Engineer: The target is the septum site-determining protein MinC from a Syntrophomonadaceae bacterium: MTLALPPTSRTTRERDAEGSDIIVKRTLRSGQKIIHDGSIVILGDVHESAEVIASKDIIVLGRLEGVVHAGCFGDLSSIVLALRLMPRQVRIADKISRPPSDSPPNENPEMAYVEDGSIYVREYRVPRSSRKRASN

The starting antibody Fv, numbered sequentially along each chain, is: VH: EVQLVQSGAEVKKPGASVKVSCKASGYTFTRANMSWVRQAPGQRLEWMGYINLNNGVTKYNEKFTGRVTITRDTSASTAYMELSSLRSEDTAVYYCARGPIWSTKPSEYYSIYWGQGTLVTVSS VL: DIQMTQSPSSLSASVGDRVTITCRASQDISDRLNWYQQKPGKAPKLLLYYADDLESGVPSRFSGSGSGTDYTLTISSLQPEDFATYFCQQRYSSPQTFGGGTKVEIK

Here is the predicted structure of the unmutated complex.
Amino acid sequence: MTLALPPTSRTTRERDAEGSDIIVKRTLRSGQKIIHDGSIVILGDVHESAEVIASKDIIVLGRLEGVVHAGCFGDLSSIVLALRLMPRQVRIADKISRPPSDSPPNENPEMAYVEDGSIYVREYRVPRSSRKRASN
Amino acid sequence: EVQLVQSGAEVKKPGASVKVSCKASGYTFTRANMSWVRQAPGQRLEWMGYINLNNGVTKYNEKFTGRVTITRDTSASTAYMELSSLRSEDTAVYYCARGPIWSTKPSEYYSIYWGQGTLVTVSS
Amino acid sequence: DIQMTQSPSSLSASVGDRVTITCRASQDISDRLNWYQQKPGKAPKLLLYYADDLESGVPSRFSGSGSGTDYTLTISSLQPEDFATYFCQQRYSSPQTFGGGTKVEIK
Repeated sequence: MTLALPPTSRTTRERDAEGSDIIVKRTLRSGQKIIHDGSIVILGDVHESAEVIASKDIIVLGRLEGVVHAGCFGDLSSIVLALRLMPRQVRIADKISRPPSDSPPNENPEMAYVEDGSIYVREYRVPRSSRKRASN
Repeated sequence: EVQLVQSGAEVKKPGASVKVSCKASGYTFTRANMSWVRQAPGQRLEWMGYINLNNGVTKYNEKFTGRVTITRDTSASTAYMELSSLRSEDTAVYYCARGPIWSTKPSEYYSIYWGQGTLVTVSS
Repeated sequence: DIQMTQSPSSLSASVGDRVTITCRASQDISDRLNWYQQKPGKAPKLLLYYADDLESGVPSRFSGSGSGTDYTLTISSLQPEDFATYFCQQRYSSPQTFGGGTKVEIK
């Protein structure tokens, strides 16, 4: 059946890619790649040959072993958070880094971020300035 | 224990250059950025630039318009800052400061260590 | 360049007082803000990083809050050793920039 409107002036994929955050409820395995205009939360692992690209934050509730690129349009405020941060490579905006080869993996959640023109890592902690939950 | 020990105070004439050293100990020298920051009397701190101690890449504050050069000697665990074409306005205490490192040890997670400072006085 | 506006420039307080110092950035710095203490003739000492994370060995009476462009350092109960100058630093983008400082003096 033919569309009633010209298809060339509207794209649902374009609007779905803008600004909304997504939750991916699976492990990314070798060769899998996700690209999204927004933040990405992965409930699972990211294997060594998998790739995740986001215009904002990347949060991996699992083991991150693959390649990630947060803030891919230049957002230096973007972060990469993982329960086990063991990436092959981390990019945030135009900055690139990888874990020191002589460091054992940390068993605590870690967050990668840009500061002073470079990527650094900190242990994830609940921010002290977070608002209290209402009625709890 | 991380320590940053800077070279001693210097008195210079306008137009000269000064090179301040910063010797590091107590950590793997190449795992951090080293910044240089100065403080003129009664003024706020002023960032001059940094060097990535692993690969030697530098970034400078444009305010100094090519007068600052930051280098390192990895075999001596020492960083250097050279400021050329000195003026009286360059009279200040100059600090080196080691930035944080990517570490899996909690005590090394986020620390910024400062040298003791080097007074550079520029006068005729 | 990101300008850091700090207020007040000085204050007088007594031991036991609650002290609040503010720092405003000219643009969003996404919590890439450090707080330092500096005593005369000494190098700065890091108190807080990433806006509200307390440096190891710093007393819990120091705390940070804020986000975006507006940040606050609080000393909950001022002690004699806390009379010093305090300043913020943004580390979001080059050049890194510092606030003008707040001198905390005994009343």

Analyst: All structures and outcomes here are model predictions, so experiments might show something different.

Engineer: What's the likely effect of heavy-chain N33R and Y109W?

Analyst: Likely a large loss in binding. Heavy-chain Asn33 originally hydrogen-bonds to target Ser118, while heavy-chain Tyr109 bonds to target Asn106 and Glu110. The bulkier replacements may not fit, but the variant cannot be placed reliably, so its contacts are unknown. The starting design stays.

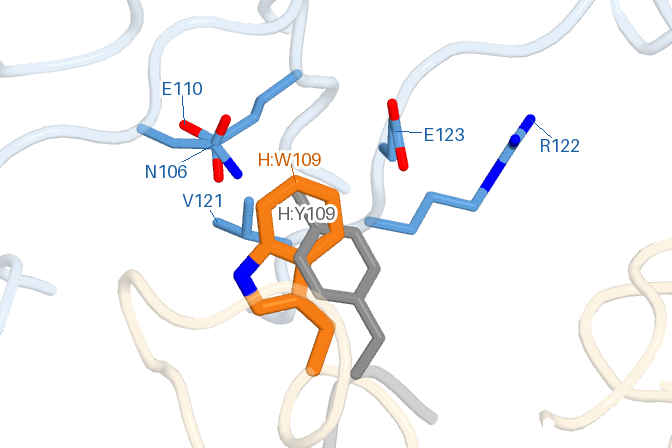
Heavy-chain Y109W near target Asn106, Glu110 and Arg122, with the old side chain gray, the new one orange and target residues blue. Throughout, dashed lines are the polar contacts of just the one model drawn; some don't hold up in repeat predictions, and the text doesn't count them.

Engineer: Is binding lower or higher after heavy-chain G99R and P100L?

Analyst: Much higher, by prediction. Where glycine has no steady contact, heavy-chain Arg99 forms a salt bridge with target Glu115, hydrogen-bonds to Tyr113 and lies against Tyr120. Heavy-chain Leu100 only grazes target Tyr120, which the proline rested on. That suggests arginine drives the gain, its long, charged side chain suiting an acid flanked by aromatic rings, though neither swap is tested alone. This becomes the best design so far.

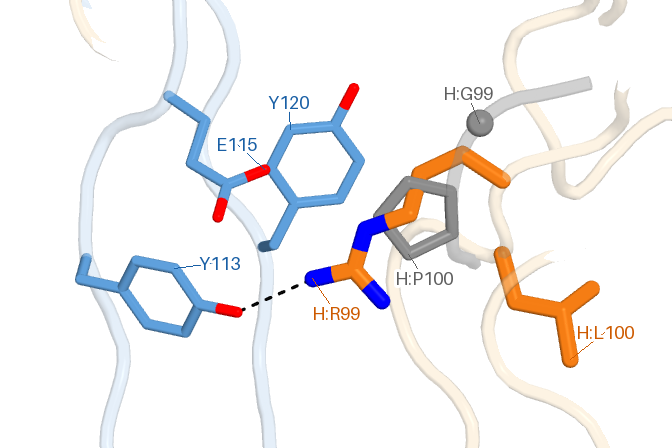
Heavy-chain G99R and P100L with target Tyr113, Glu115 and Tyr120.

Engineer: What would you expect from adding light-chain Y50R and S94K?

Analyst: Expect much weaker binding. Light-chain Tyr50 sits against target Met111, Tyr113 and Arg122, and light-chain Ser94 hydrogen-bonds to target Asp116. No dependable structure emerges after the swaps. Arginine might be repelled by target Arg122, and lysine may be too long to replace serine's bond. Both are dropped.

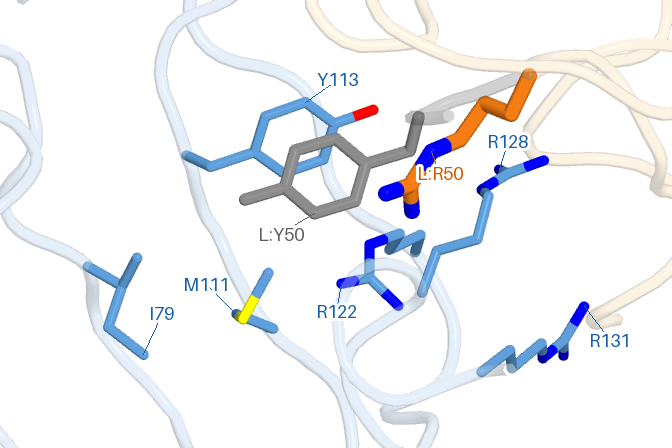
Light-chain Y50R with target Met111, Tyr113 and Arg122.

Engineer: How would you describe the impact of light-chain D31N, R32K and D52S?

Analyst: Negative, most likely, so none is kept. Light-chain Lys32 still leans on target Glu115 but lacks arginine's hydrogen bond to the Val114 backbone, perhaps because lysine has less reach. Light-chain positions 31 and 52 make little or no contact either way, so that lost bond is the plausible cause.

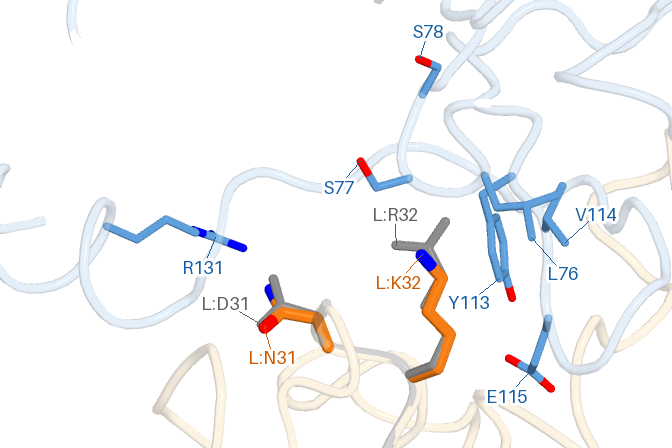
Light-chain R32K and D31N with target Ser77, Val114 and Glu115.

Engineer: What's the likely effect of heavy-chain W102F and S103Y?

Analyst: Likely no real change. Heavy-chain Trp102 covers a largely nonpolar target patch including Leu85, Pro87, Pro99 and Val121. Phenylalanine retains part of it and adds target Ile119, so a smaller ring may suffice. Heavy-chain position 103 stays marginal. The best design so far is unchanged.

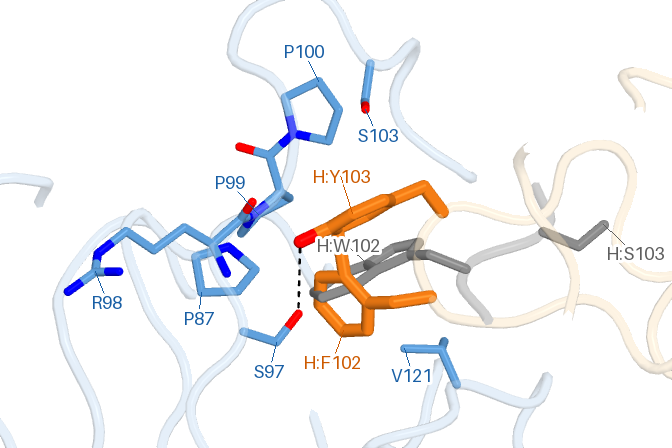
Heavy-chain W102F and S103Y with target Pro87, Pro99 and Val121.

Engineer: Is binding lower or higher after heavy-chain V57E and I101F with light-chain D31N?

Analyst: Predicted to be much higher, and all three carry forward. The contacts don't readily explain it. Heavy-chain Phe101, like isoleucine, meets target Tyr120 and shares a backbone hydrogen bond with Val121, while the other two positions have no steady contact before or after. An aromatic ring may fit the tyrosine better, but this round cannot assign credit.

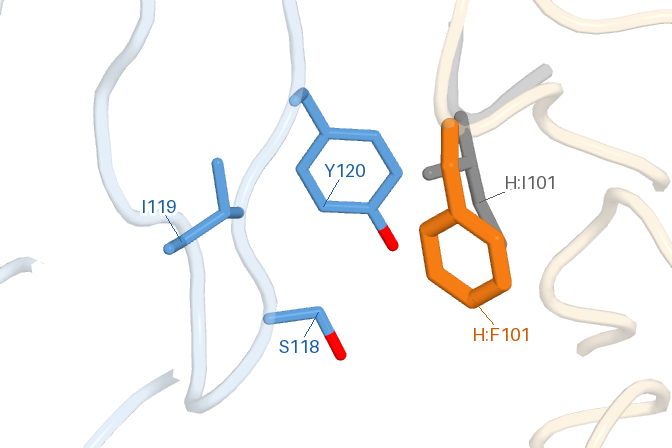
Heavy-chain I101F with target Ser118, Ile119 and Tyr120.

Engineer: What would you expect from heavy-chain R99G, L100P and F101I?

Analyst: Expect far weaker binding. Restoring these starting residues removes the arginine's links to target Tyr113, Glu115 and Tyr120. Heavy-chain Pro100 settles against Tyr120 again, but heavy-chain Ile101 has no steady contact and neighboring Trp102 loses two hydrogen bonds. This stretch of loop seems to work as a unit, and the reversal is discarded.

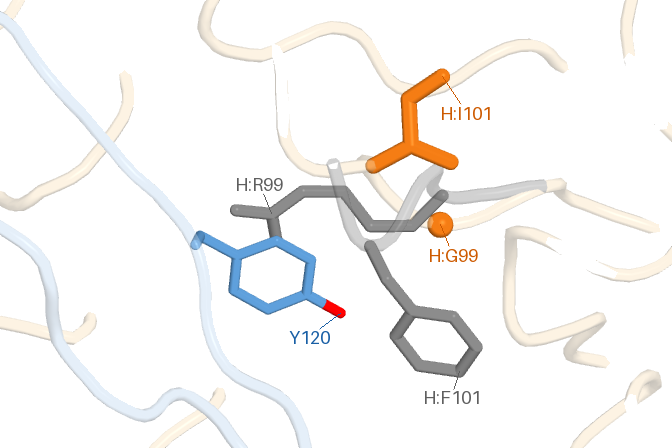
Heavy-chain R99G and F101I near target Tyr120, with the old binder laid onto the new pose.

Engineer: How would you describe the impact of heavy-chain N33W and L100Y?

Analyst: Strongly negative, most likely, so neither stays. Heavy-chain Trp33 keeps the contact asparagine now has with target Tyr120 and adds Ser118, while heavy-chain position 100 still only brushes Tyr120. Those contacts don't account for the loss, though the larger rings could crowd the binder's own loops.

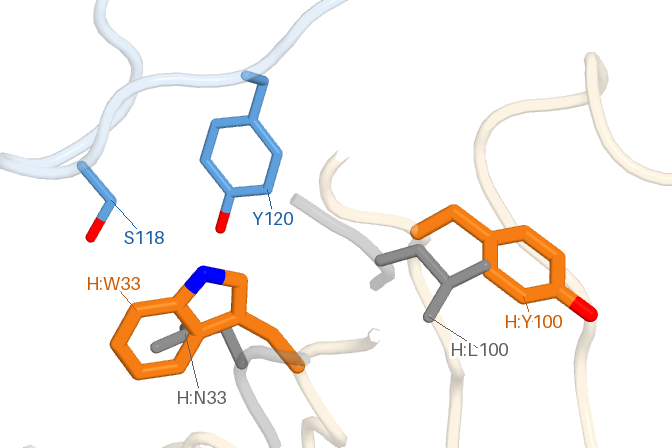
Heavy-chain N33W and L100Y with target Ser118 and Tyr120.

Engineer: What's the likely effect of heavy-chain N33P with light-chain R91H?

Analyst: Likely a large loss in binding, and both are rejected. Light-chain Arg91 makes a salt bridge to target Glu115 and a backbone bond to Asp116. The new arrangement is uncertain, but histidine, shorter and mostly neutral, would struggle to keep that bridge. Proline may also distort its heavy-chain loop.

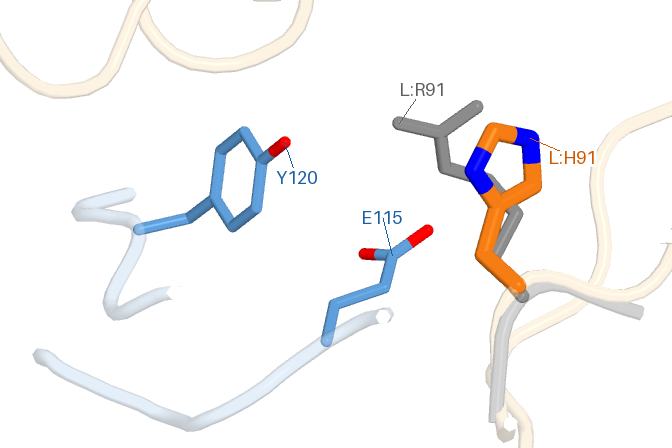
Light-chain R91H with target Glu115 and Tyr120.

Engineer: Is binding lower or higher after heavy-chain S107V and light-chain L54Q?

Analyst: Neither; the prediction is essentially the same. Heavy-chain position 107 gives up a glancing contact with target Arg125, and light-chain position 54 continues to skim target Arg125 and Arg128. Both look peripheral, and neither swap is adopted.

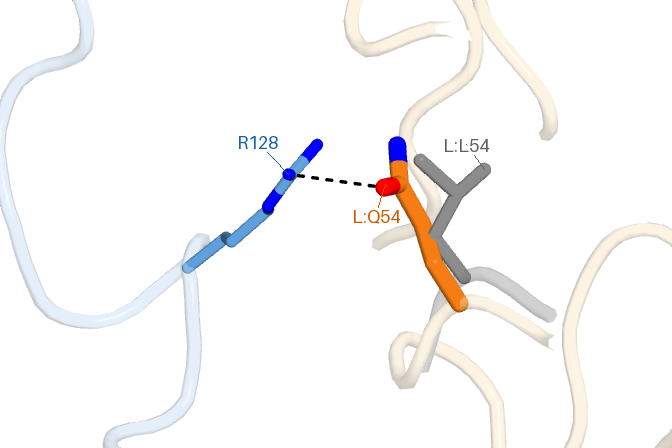
Light-chain L54Q with target Arg128.

Engineer: What would you expect from heavy-chain N33F with light-chain R91E and S93E?

Analyst: Expect much weaker binding. The light-chain swaps replace the arginine paired with target Glu115 by an acid and put another acid near target Asp116, so repulsion is plausible. Phenylalanine also adds bulk beside target Tyr120. Without a trustworthy structure, these remain inferences. All three are set aside.

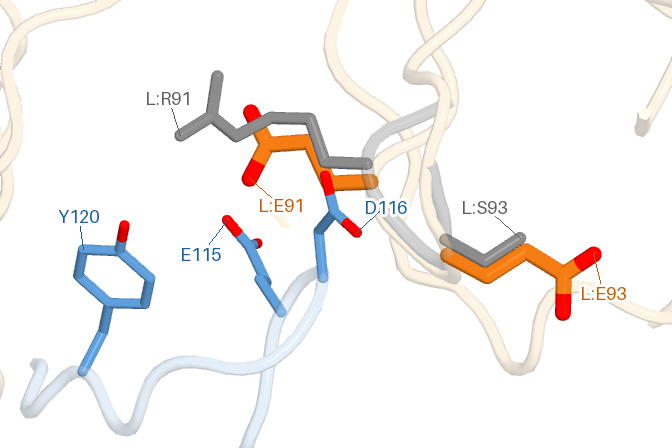
Light-chain R91E and S93E near target Glu115, Asp116 and Tyr120, with the variant laid onto the earlier design's pose.

Engineer: How would you describe the impact of heavy-chain Y50S and Y110L with light-chain Y49W?

Analyst: Negligible, most likely. The heavy-chain swaps give up a hydrogen bond to the target's Asp116 backbone and packing against its Arg122 and Glu123. Light-chain Trp49 stays against target Arg122 but loses tyrosine's bond to Arg125. New bonds may compensate, from heavy-chain Lys59 to target Asp116 and from the light-chain Leu54 backbone to target Arg125. The best design so far stands.

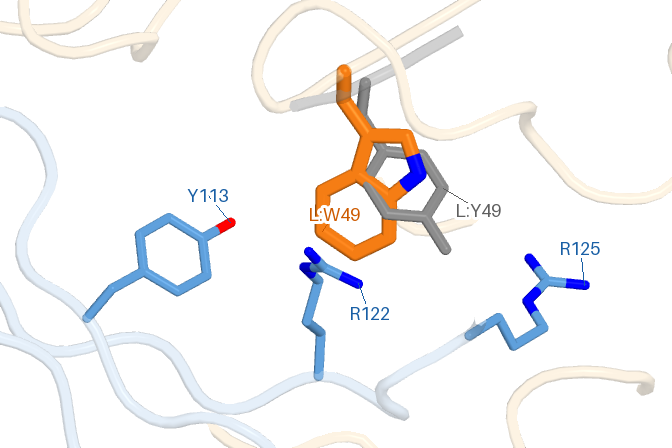
Light-chain Y49W with target Tyr113, Arg122 and Arg125.

Engineer: What's the likely effect of heavy-chain L100M, S107L and Y110L?

Analyst: Likely no real change, so nothing carries forward. Methionine grazes target Tyr120 just as leucine does, and heavy-chain position 107 loses only a faint contact. Heavy-chain Leu110 again forfeits the packing against target Arg122 and Glu123, which suggests it is dispensable.

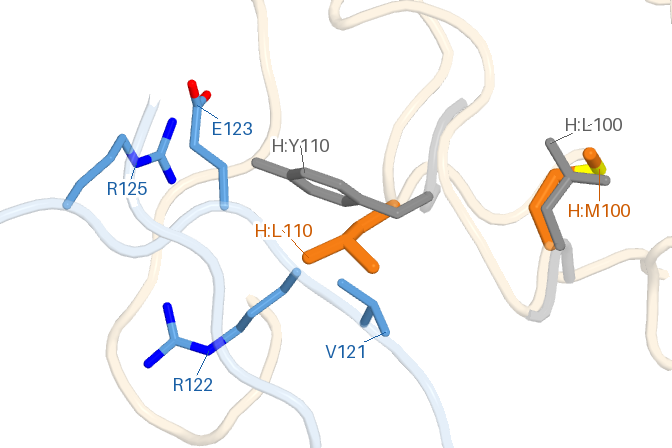
Heavy-chain Y110L and L100M with target Arg122, Glu123 and Arg125.

Engineer: Is binding lower or higher after heavy-chain N33Q and R99P?

Analyst: Much lower in the prediction, and the binder shifts on the target. Heavy-chain Pro99 still meets target Tyr120 but cannot reproduce arginine's bonds to Glu115 and Tyr113. Heavy-chain Gln33 trades contact with target Tyr120 for a hydrogen bond to Ser118. Losing arginine probably matters, though either swap could contribute. Neither is kept.

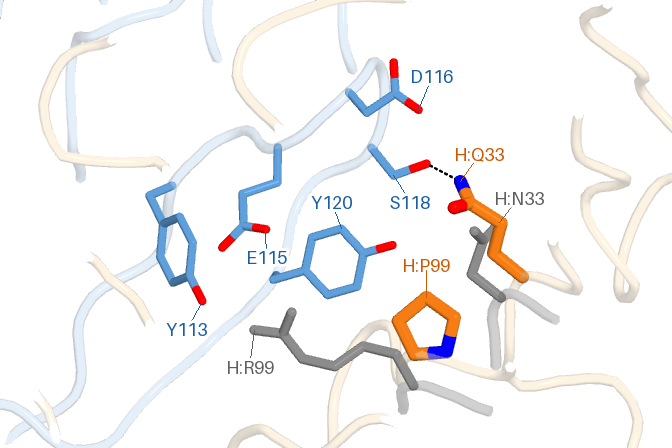
Heavy-chain N33Q and R99P with target Tyr113, Glu115, Ser118 and Tyr120.

Engineer: What would you expect from heavy-chain F101N with light-chain S30N and Y49K?

Analyst: Expect far weaker binding. Heavy-chain Asn101 holds the backbone bond to target Val121 but no longer rests against Tyr120. Light-chain Asn30 loses serine's hydrogen bond to target Ser77. Light-chain Lys49 loses tyrosine's contacts with target Arg122 and Arg125, which may repel it. Any of these could be responsible, and all are dropped.

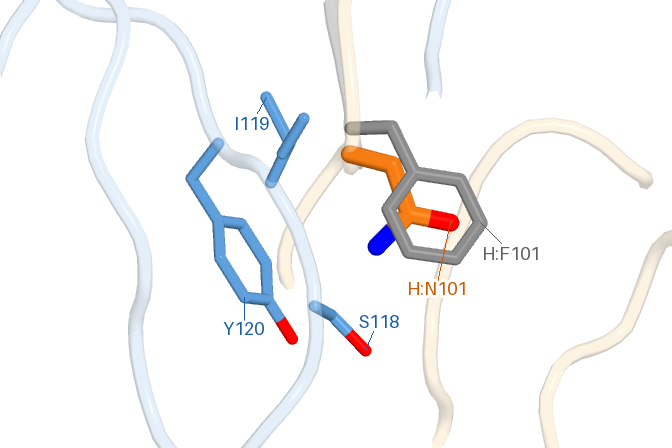
Heavy-chain F101N with target Ser118, Ile119 and Tyr120.

Engineer: How would you describe the impact of heavy-chain W102V and T104M with light-chain L54S?

Analyst: Negative, most likely. Heavy-chain Trp102 spans its nonpolar patch and hydrogen-bonds to target Ser97 and the Arg98 backbone, whereas valine hardly reaches Ser97. Heavy-chain Met104 loosens the contact with target Pro104, and light-chain position 54 stays marginal. Since phenylalanine appears tolerated, valine is probably too small. None is retained.

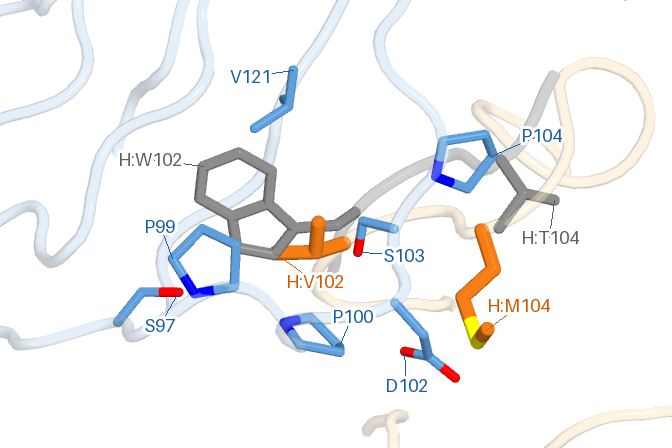
Heavy-chain W102V and T104M with target Ser97, Pro99, Pro104 and Val121.

Engineer: What's the likely effect of heavy-chain R31I with light-chain R32Q?

Analyst: Likely a large loss in binding. Heavy-chain Ile31 remains against target Pro100 but loses the salt bridge to Asp102. Light-chain Gln32 loses the bond to the target's Val114 backbone and scarcely meets Glu115. The binder also shifts, suggesting that one or both arginines help position it. Both swaps are discarded.

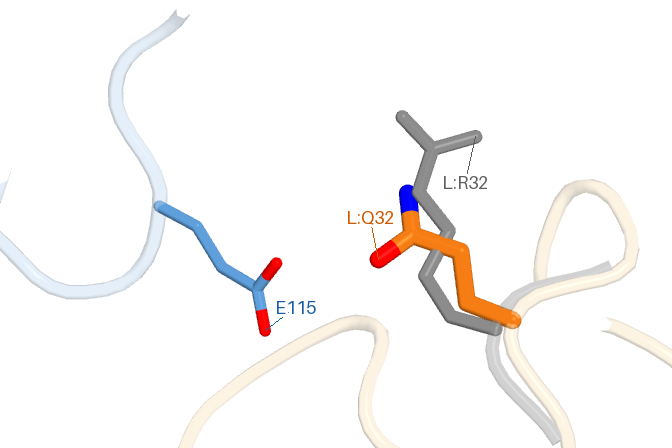
Light-chain R32Q near target Glu115, with the old binder laid onto the new pose.

Engineer: Which design is best overall?

Analyst: The one from round six, predicted to bind far better than the start, with a confidently modelled interface. It carries heavy-chain V57E, G99R, P100L and I101F plus light-chain D31N: VH: EVQLVQSGAEVKKPGASVKVSCKASGYTFTRANMSWVRQAPGQRLEWMGYINLNNGETKYNEKFTGRVTITRDTSASTAYMELSSLRSEDTAVYYCARRLFWSTKPSEYYSIYWGQGTLVTVSS VL: DIQMTQSPSSLSASVGDRVTITCRASQDISNRLNWYQQKPGKAPKLLLYYADDLESGVPSRFSGSGSGTDYTLTISSLQPEDFATYFCQQRYSSPQTFGGGTKVEIK

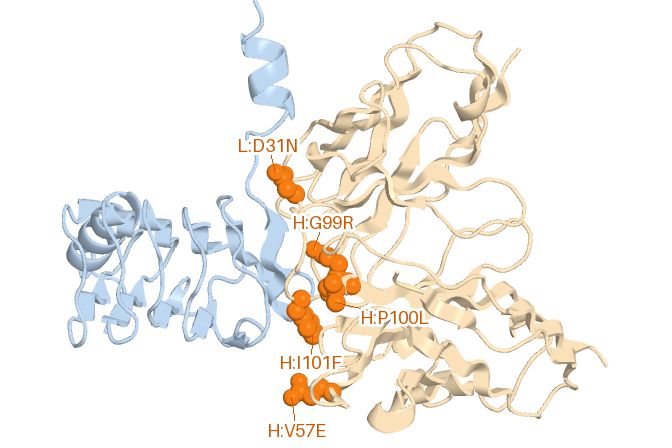
The final complex, with the target pale blue, the binder pale orange and side chains that differ from the start as orange spheres.

Engineer: What does this target want from a binder?

Analyst: The predictions favor arginines around target Glu115, at heavy-chain 99 and light-chain 32 and 91, with hydrogen-bond partners such as light-chain Ser94 and Gln96 for target Asp116. Heavy-chain Arg31 adds a salt bridge to target Asp102.

They also favor aromatic side chains: heavy-chain Phe101 against target Tyr120, tryptophan or phenylalanine at heavy-chain 102 over the proline-rich patch, and rings at light-chain 49 and 50 beside target Arg122. Heavy-chain 107 and 110 appear more forgiving.

They argue against acids near target Glu115 and Asp116, positive charges replacing the rings beside target Arg122, and a small side chain at heavy-chain 102. Heavy-chain Asn33 is safest left alone, since every round replacing it fares much worse. All swaps come in groups, so each of these single-position preferences is an inference.